# Design review: a minibinder against a MoaD/ThiS family protein

A loop tyrosine, with a leucine beside it, marked the binding site on this target, a MoaD/ThiS family protein from the TACK group of archaea. All structures described here came from modelling, and the effects on binding were predicted from those interfaces, not measured.

Target sequence: MPRVRFRFYLTAREVIGSKEVEVEPPGPTLGEALAALRERLGEKSRVVFDGDGSLKAHYTLIMDGEVIRLPRGLSREIPDGAVIDVLPPVGGG

Starting binder sequence: HRAVLLLGRNGKYNIEIFIEPNEKGKNVFRVEVWDTTKTGPPELVEIFDSMEDAYDDFDALLHQ

Here is the predicted structure of the unmutated complex.
């Protein structure tokens, strides 16, 4: 069971009230880590997740300097102690 | 080439964070400040090993 740290930026950080949330998902995949994050955030999860449980459109996930594309990346195995950056959409003007 | 991760504006300046590989192929986070009234190189360039550090710089520049 990996320990996974999600870091937040901009408005998500403000809504969640923390720069970082750590989860211990029941399995090794990114999809399992995101599900654990959604559960941990409770009502605040709507800043990052849609009602169907998927990550909101145009959010970017970065791990080890790599942009992770969804939904393909959901099955990717996450190492213990991983740090995942959760970036809100790039705003235009 | 590089991918823009965050973009902000403070007056005439655009502040951007990019992700790009360094000489050793390891991705780094680059913060650039551009004067939108000029052509030429960015006014400021800083390189960070983590998104958190790049964001702290970006946020400070955005709210000067």
């Amino acid at each position: 069971m990996p320990r996974v740290r999600f870091r937040f930026y901009l408005t998500a950080r403000e809504v969640i009230g923390s720069k970082e949330v750590e989860v211990e998902p029941p399995g090794p995949t990114l999809g399992e880590a995101l599900a654990a994050l959604r559960e941990r955030l409770g009502e605040k999860s709507r800043v990052v997740f849609d009602g169907d449980g998927s990550l909101k459109a145009h959010y970017t996930l970065i791990m080890d300097g790599e942009v992770i594309r969804l939904p393909r990346g959901l099955s990717r195995e996450i190492p213990d102690g991983a740090v995942i950056d959760v970036l809100p959409p790039v705003g235009g003007g | 080439h590089r991918a823009v991760l965050l973009l902000g504006r403070n007056g005439k300046y655009n502040i951007e964070i990019f992700i790009e590989p360094n000489e050793k192929g390891k991705n780094v986070f680059r913060v650039e400040v551009w004067d939108t009234t000029k052509t030429g190189p960015p006014e400021l360039v800083e390189i960070f090993d983590s998104m958190e550090d790049a964001y702290d710089d970006f946020d400070a520049l955005l709210h000067q």

In the starting model, the binder's helix lay against that tyrosine, target Y9. Binder M51 touched target Y9, D85 and L87, binder Y55 met target Y9, L10 and R13, and binder E52 paired with target R7. From the binder's strands, L5, L6, I19, N27 and F29 together covered target L10, I62, G65 and L87. Each variant was compared with its parent sequence, the best design at that point.

## The helix face and the neighbouring sheet

The first variant was I19L/M51F. Binder I19, in the second strand, had rested against target G65, while M51 in the helix had contacted target Y9, D85 and L87. The pair scored about level with the parent sequence and was not kept. Both new side chains retained those partners, although binder Y55 lost its hydrogen bond to target L10 and its contact with R13. The mutations could have been individually neutral or could have offset each other.

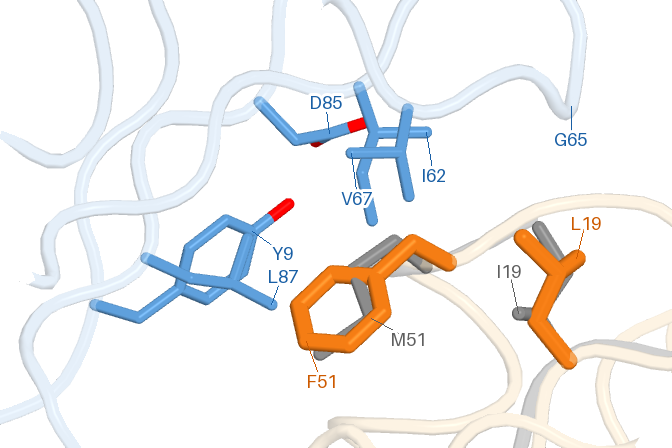
M51F and I19L near target Y9, I62, G65, D85 and L87, with old side chains in gray, new ones in orange and target residues in blue. Here and below, any dashes link polar atoms that lie close in one sampled model; the description keeps to bonds found in a majority of the models.

N27T/Y55Q changed two residues that hydrogen-bonded to the target backbone: N27, in the third strand, to G65, and Y55, in the helix, to L10. Predicted binding was impaired. The complex could not be modelled reliably, so the new contacts were unknown. Losing the reach of the asparagine, the broad tyrosine ring, or both may have been responsible.

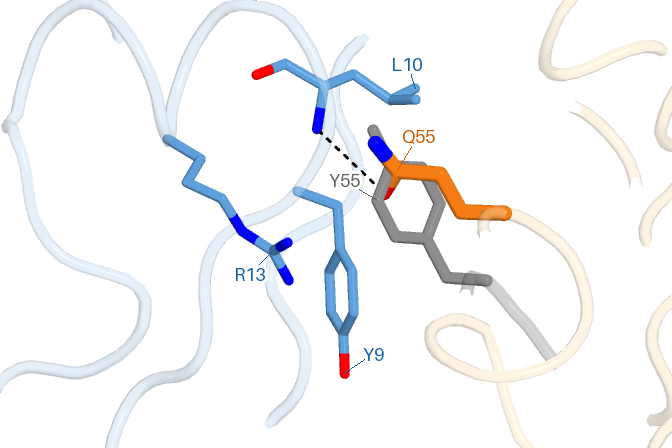
Y55Q shown with target Y9, L10 and R13.

E52S replaced the helix glutamate that formed a salt bridge with target R7. Affinity was expected to stay about the same, and the parent sequence was retained. Serine still touched R7 without pairing charges. The salt bridge probably added little, as is common when water competes for both partners.

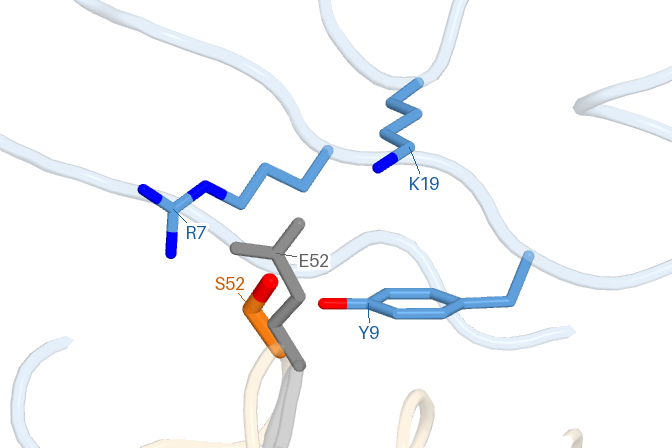
E52S beside target R7, Y9 and K19.

In L5K/M51Q, the mutations fell on first-strand L5, which lay against target I62 and L87, and on M51, which shared L87. This variant scored below the parent sequence and gave no dependable binding arrangement. Charged or polar groups would plausibly be costly to bury against these hydrophobic target residues, though the two effects could not be separated.

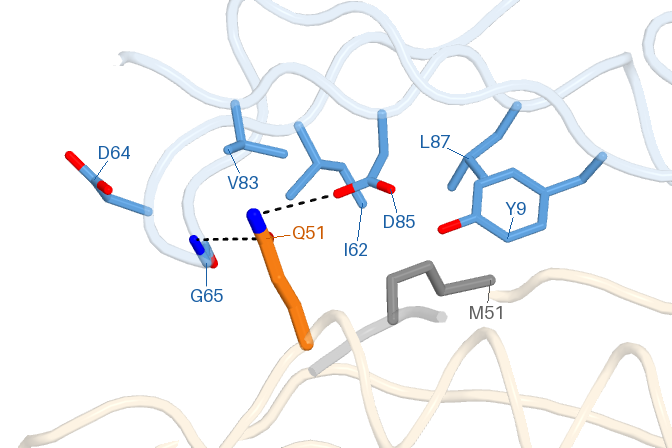
M51Q among target residues including Y9, I62, D85 and L87.

## The strands facing the target's loops

I19L was next made alone, at the binder position resting on target G65. It was predicted to improve binding and entered the parent sequence. Leucine touched the same glycine, so the contacts did not explain the gain, although its different branching may have fitted the loop more closely. In hindsight, M51F had probably cancelled this benefit in the first variant.

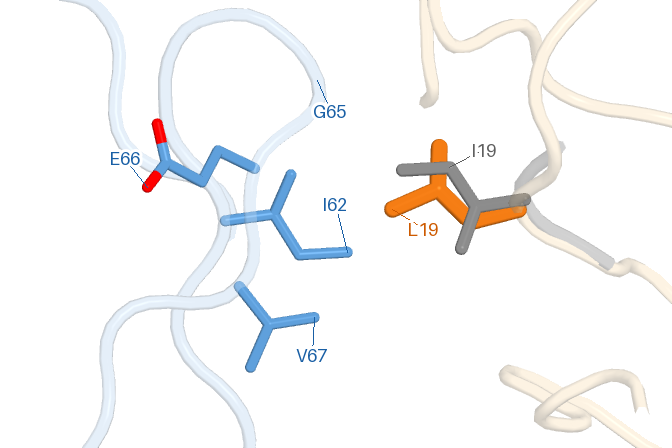
I19L next to target I62, G65, E66 and V67.

Binder L6, in the first strand, had contacted target L10 before the mutation L6M. The variant scored above the parent sequence and was carried forward. Methionine reached target Y9 as well as L10 in this model, suggesting that a longer, more flexible hydrophobic chain followed the loop's surface better.

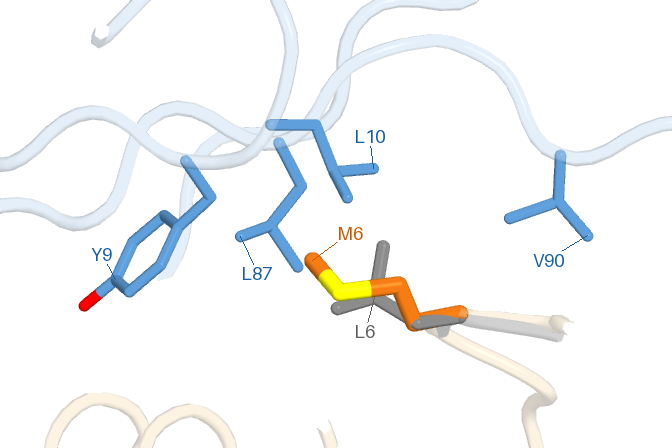
L6M with target Y9, L10, L87 and V90.

L19E put an acid in place of the binder leucine lying on target G65. A large drop in affinity was expected, and leucine stayed. Glutamate made only glancing contact with target I62, G65, E66 and V67. It likely gave up close nonpolar packing while bringing an unpaired negative charge near the target's own E66.

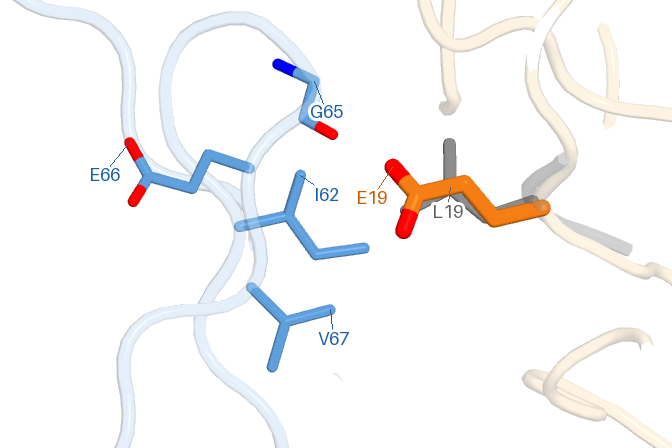
L19E alongside target I62, G65, E66 and V67.

## The helix along target Y9 and L10

E52S/F58W altered two helix positions. In the parent model, binder E52 formed salt bridges with target R7 and K19, while F58 had no consistent target partner. Together the mutations were expected to enhance affinity, and both were adopted. S52 only brushed target R7 and Y9, whereas W58 reached target L10. Since E52S alone had been neutral in an earlier background, the larger ring was the likelier source of the gain.

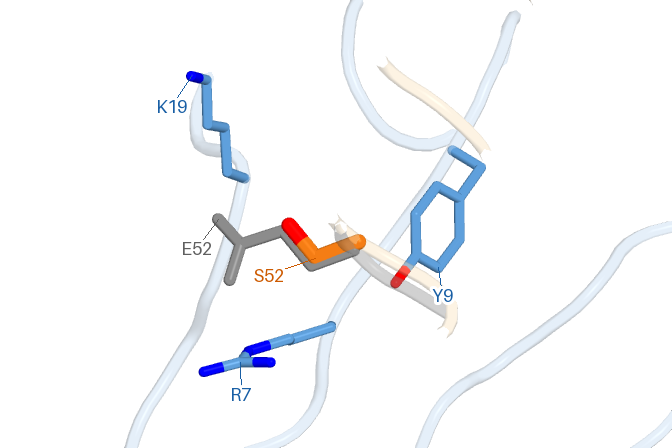
The E52S mutation of this pair, with target R7, Y9 and K19.

S52V then exchanged that serine, with its light contact to target R7 and Y9, for a small branched side chain. Predicted binding was essentially unchanged, so serine remained. V52 hydrogen-bonded to target Y9 through its backbone, an interaction that needs no particular side chain and fitted the apparent tolerance of this position.

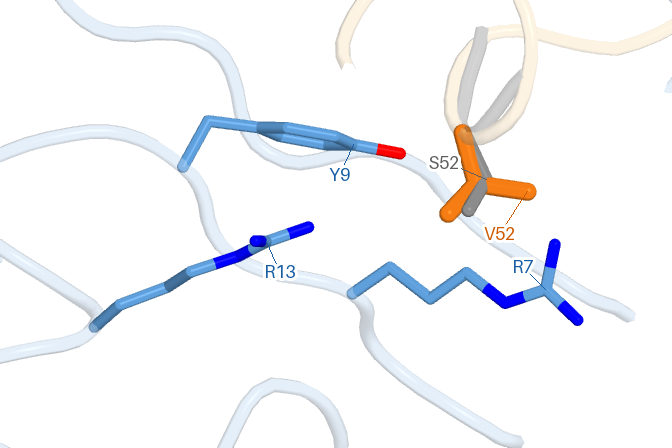
S52V near target R7, Y9 and R13.

With W58K, lysine replaced the binder tryptophan that leaned on target L10. The result scored below the parent sequence. K58 found no lasting target contact, and the first strand's contacts rearranged: binder L5 traded target I62 for L10, binder M6 traded L10 for V90, and binder V4 gained target L87. The tryptophan may therefore have both covered L10 and helped to seat the sheet.

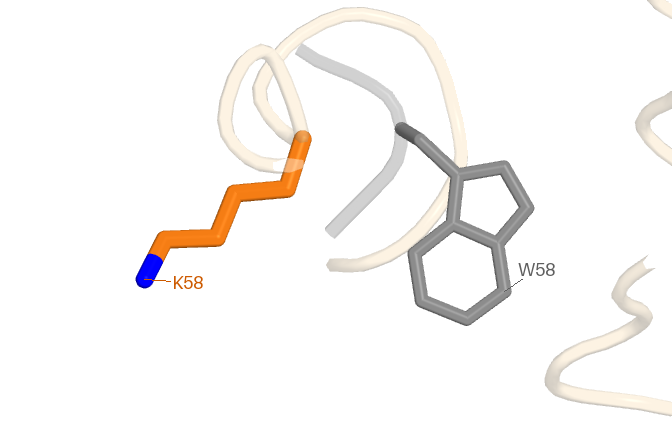
W58K with the old binder superimposed on the new pose and no target residue near enough to be drawn.

M51R introduced a positive charge where binder methionine sat among target Y9, D85 and L87. It was predicted to impair binding severely, and the modelling produced no trustworthy placement of the binder. Although target D85 offered a possible charge partner, the bulky, strongly hydrated end of arginine probably suited the space beside Y9 and L87 poorly.

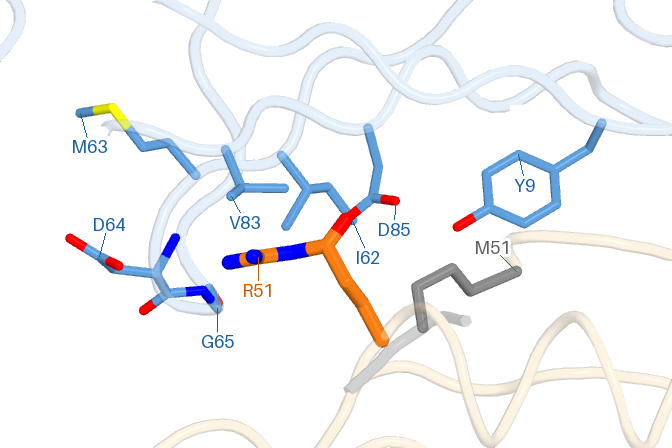
M51R with surrounding target residues, including Y9, I62, D64 and D85.

R9A/M51Y combined a mutation at binder R9, a first-strand residue without stable target contact, with another at the methionine facing target Y9, D85 and L87. Expected affinity fell, and neither was kept. A9 had no steady partner either, Y51 retained the methionine's neighbours, and binder S52 gained contact with target R7. The contacts gave no clear cause. A rigid ring may have fitted less well, as suspected for M51F, but an effect of R9A could not be excluded.

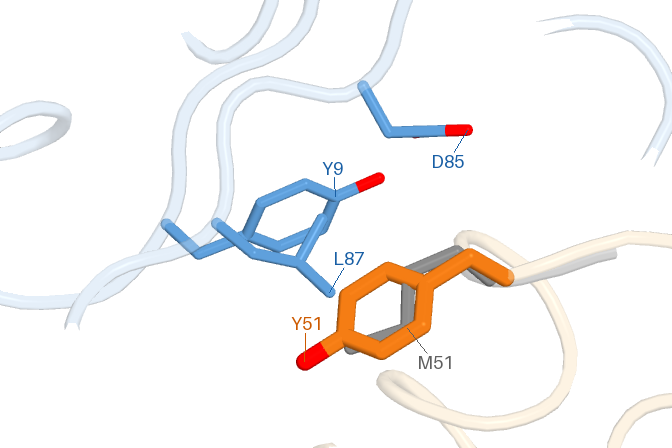
M51Y against target Y9, D85 and L87.

## The first strand and the middle of the helix

V4L lengthened the first-strand residue that touched target V90. This variant scored above the parent sequence and replaced it. Leucine kept V90 as its partner, so the benefit may have come from fuller coverage of the same hydrophobic loop residue.

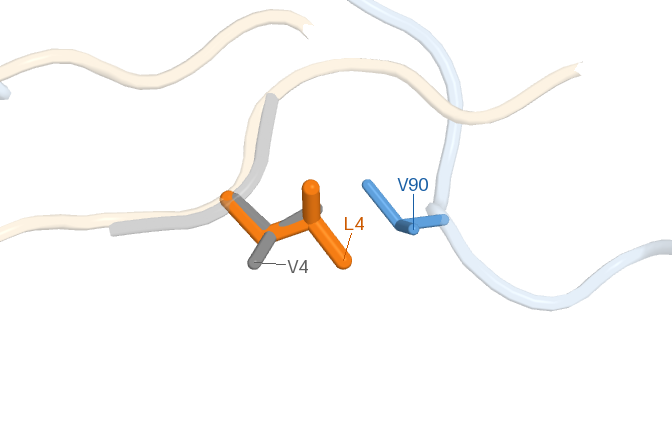
V4L beside target V90.

L5F/M51A enlarged binder L5, which contacted target I62 and L87, and shortened binder M51, which contacted target Y9, D85 and L87. The combination was expected to reduce affinity sharply and was set aside. The binder shifted, with F5 adding target T60 and A51 retaining only D85. Binder Y55 also lost target R13, and W58 lost target L10. Extra bulk on the strand apparently could not stand in for the volume removed from the helix, though either mutation might have driven the shift.

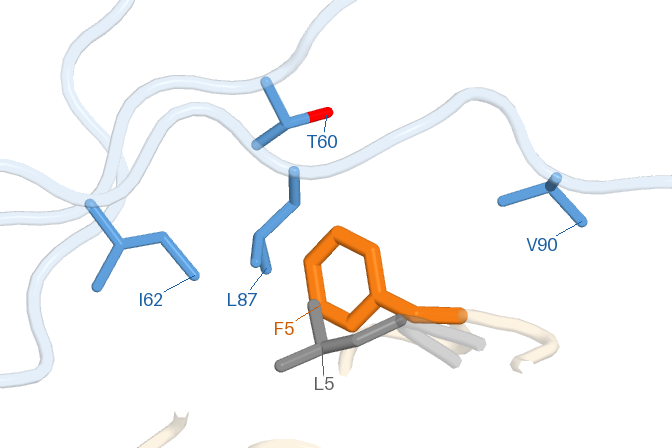
L5F with target T60, I62, L87 and V90.

A3I/Y55F changed first-strand A3, which had no regular target contact, and helix Y55, which lay against target Y9, L10 and R13 and hydrogen-bonded to the L10 backbone. Binding was predicted to improve, and both mutations joined the parent sequence. I3 grazed target V67, while F55 kept the ring's contacts without the hydrogen bond. The hydroxyl thus appeared dispensable, but the gain could not be assigned to either mutation alone.

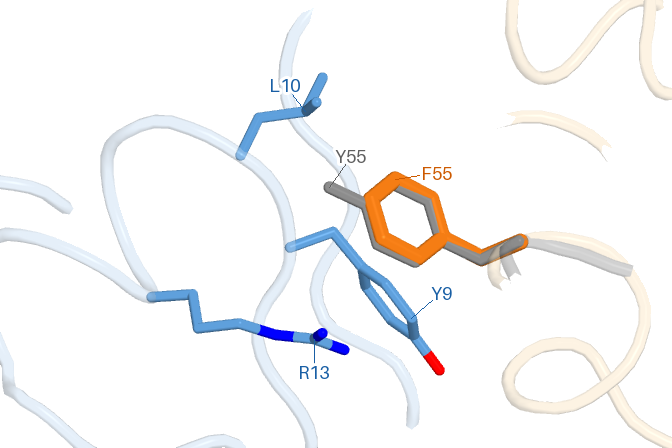
Y55F facing target Y9, L10 and R13.

F55V substituted valine for the binder ring spanning target Y9, L10 and R13. It scored far below the parent sequence, which kept phenylalanine. Valine reached only Y9 and was probably too short to bridge the target's loop and the adjoining helix.

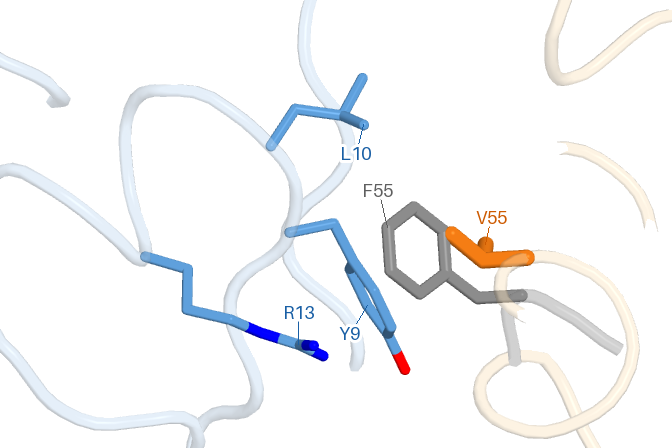
F55V shown with target Y9, L10 and R13.

## The whole interface

The best design overall carried A3I/V4L/L6M/I19L/E52S/Y55F/F58W. It scored far above the starting binder, and its interface was modelled with confidence.

Final binder sequence: HRILLMLGRNGKYNIEIFLEPNEKGKNVFRVEVWDTTKTGPPELVEIFDSMSDAFDDWDALLHQ

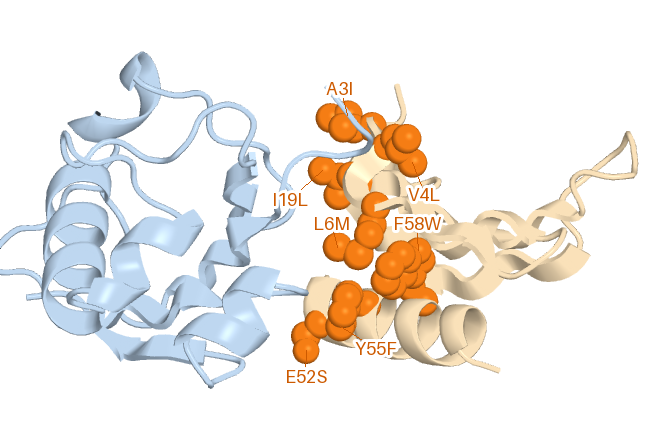
The final complex, with the target in pale blue, the binder in pale orange and side chains that differ from the start as orange spheres.

The predictions favored a largely hydrophobic binder face around target Y9, L10, I62 and L87. On the binder's helix, that meant a flexible methionine at 51, an aromatic ring at 55 and tryptophan at 58. Position 52 accepted glutamate, serine or valine, with no evident need for a salt bridge to target R7.

On the binder's strands, the predictions favored leucine at 4 against target V90, methionine at 6 against target L10, and leucine at 19 against target G65. Binder L5 and F29 covered target I62, and binder N27 hydrogen-bonded to the G65 backbone. These contacts persisted in the final model, but L5 and N27 were mutated only in pairs and F29 never, so their preferences were less certain.

The clearest things to avoid, by predicted binding, were glutamate at binder position 19, arginine at 51, lysine at 58 and a side chain as small as valine at 55. No variant that replaced M51 scored above its parent sequence. Overall, the models favored keeping that methionine and the ring at 55, and surrounding them with nonpolar side chains long enough to reach the target's loops.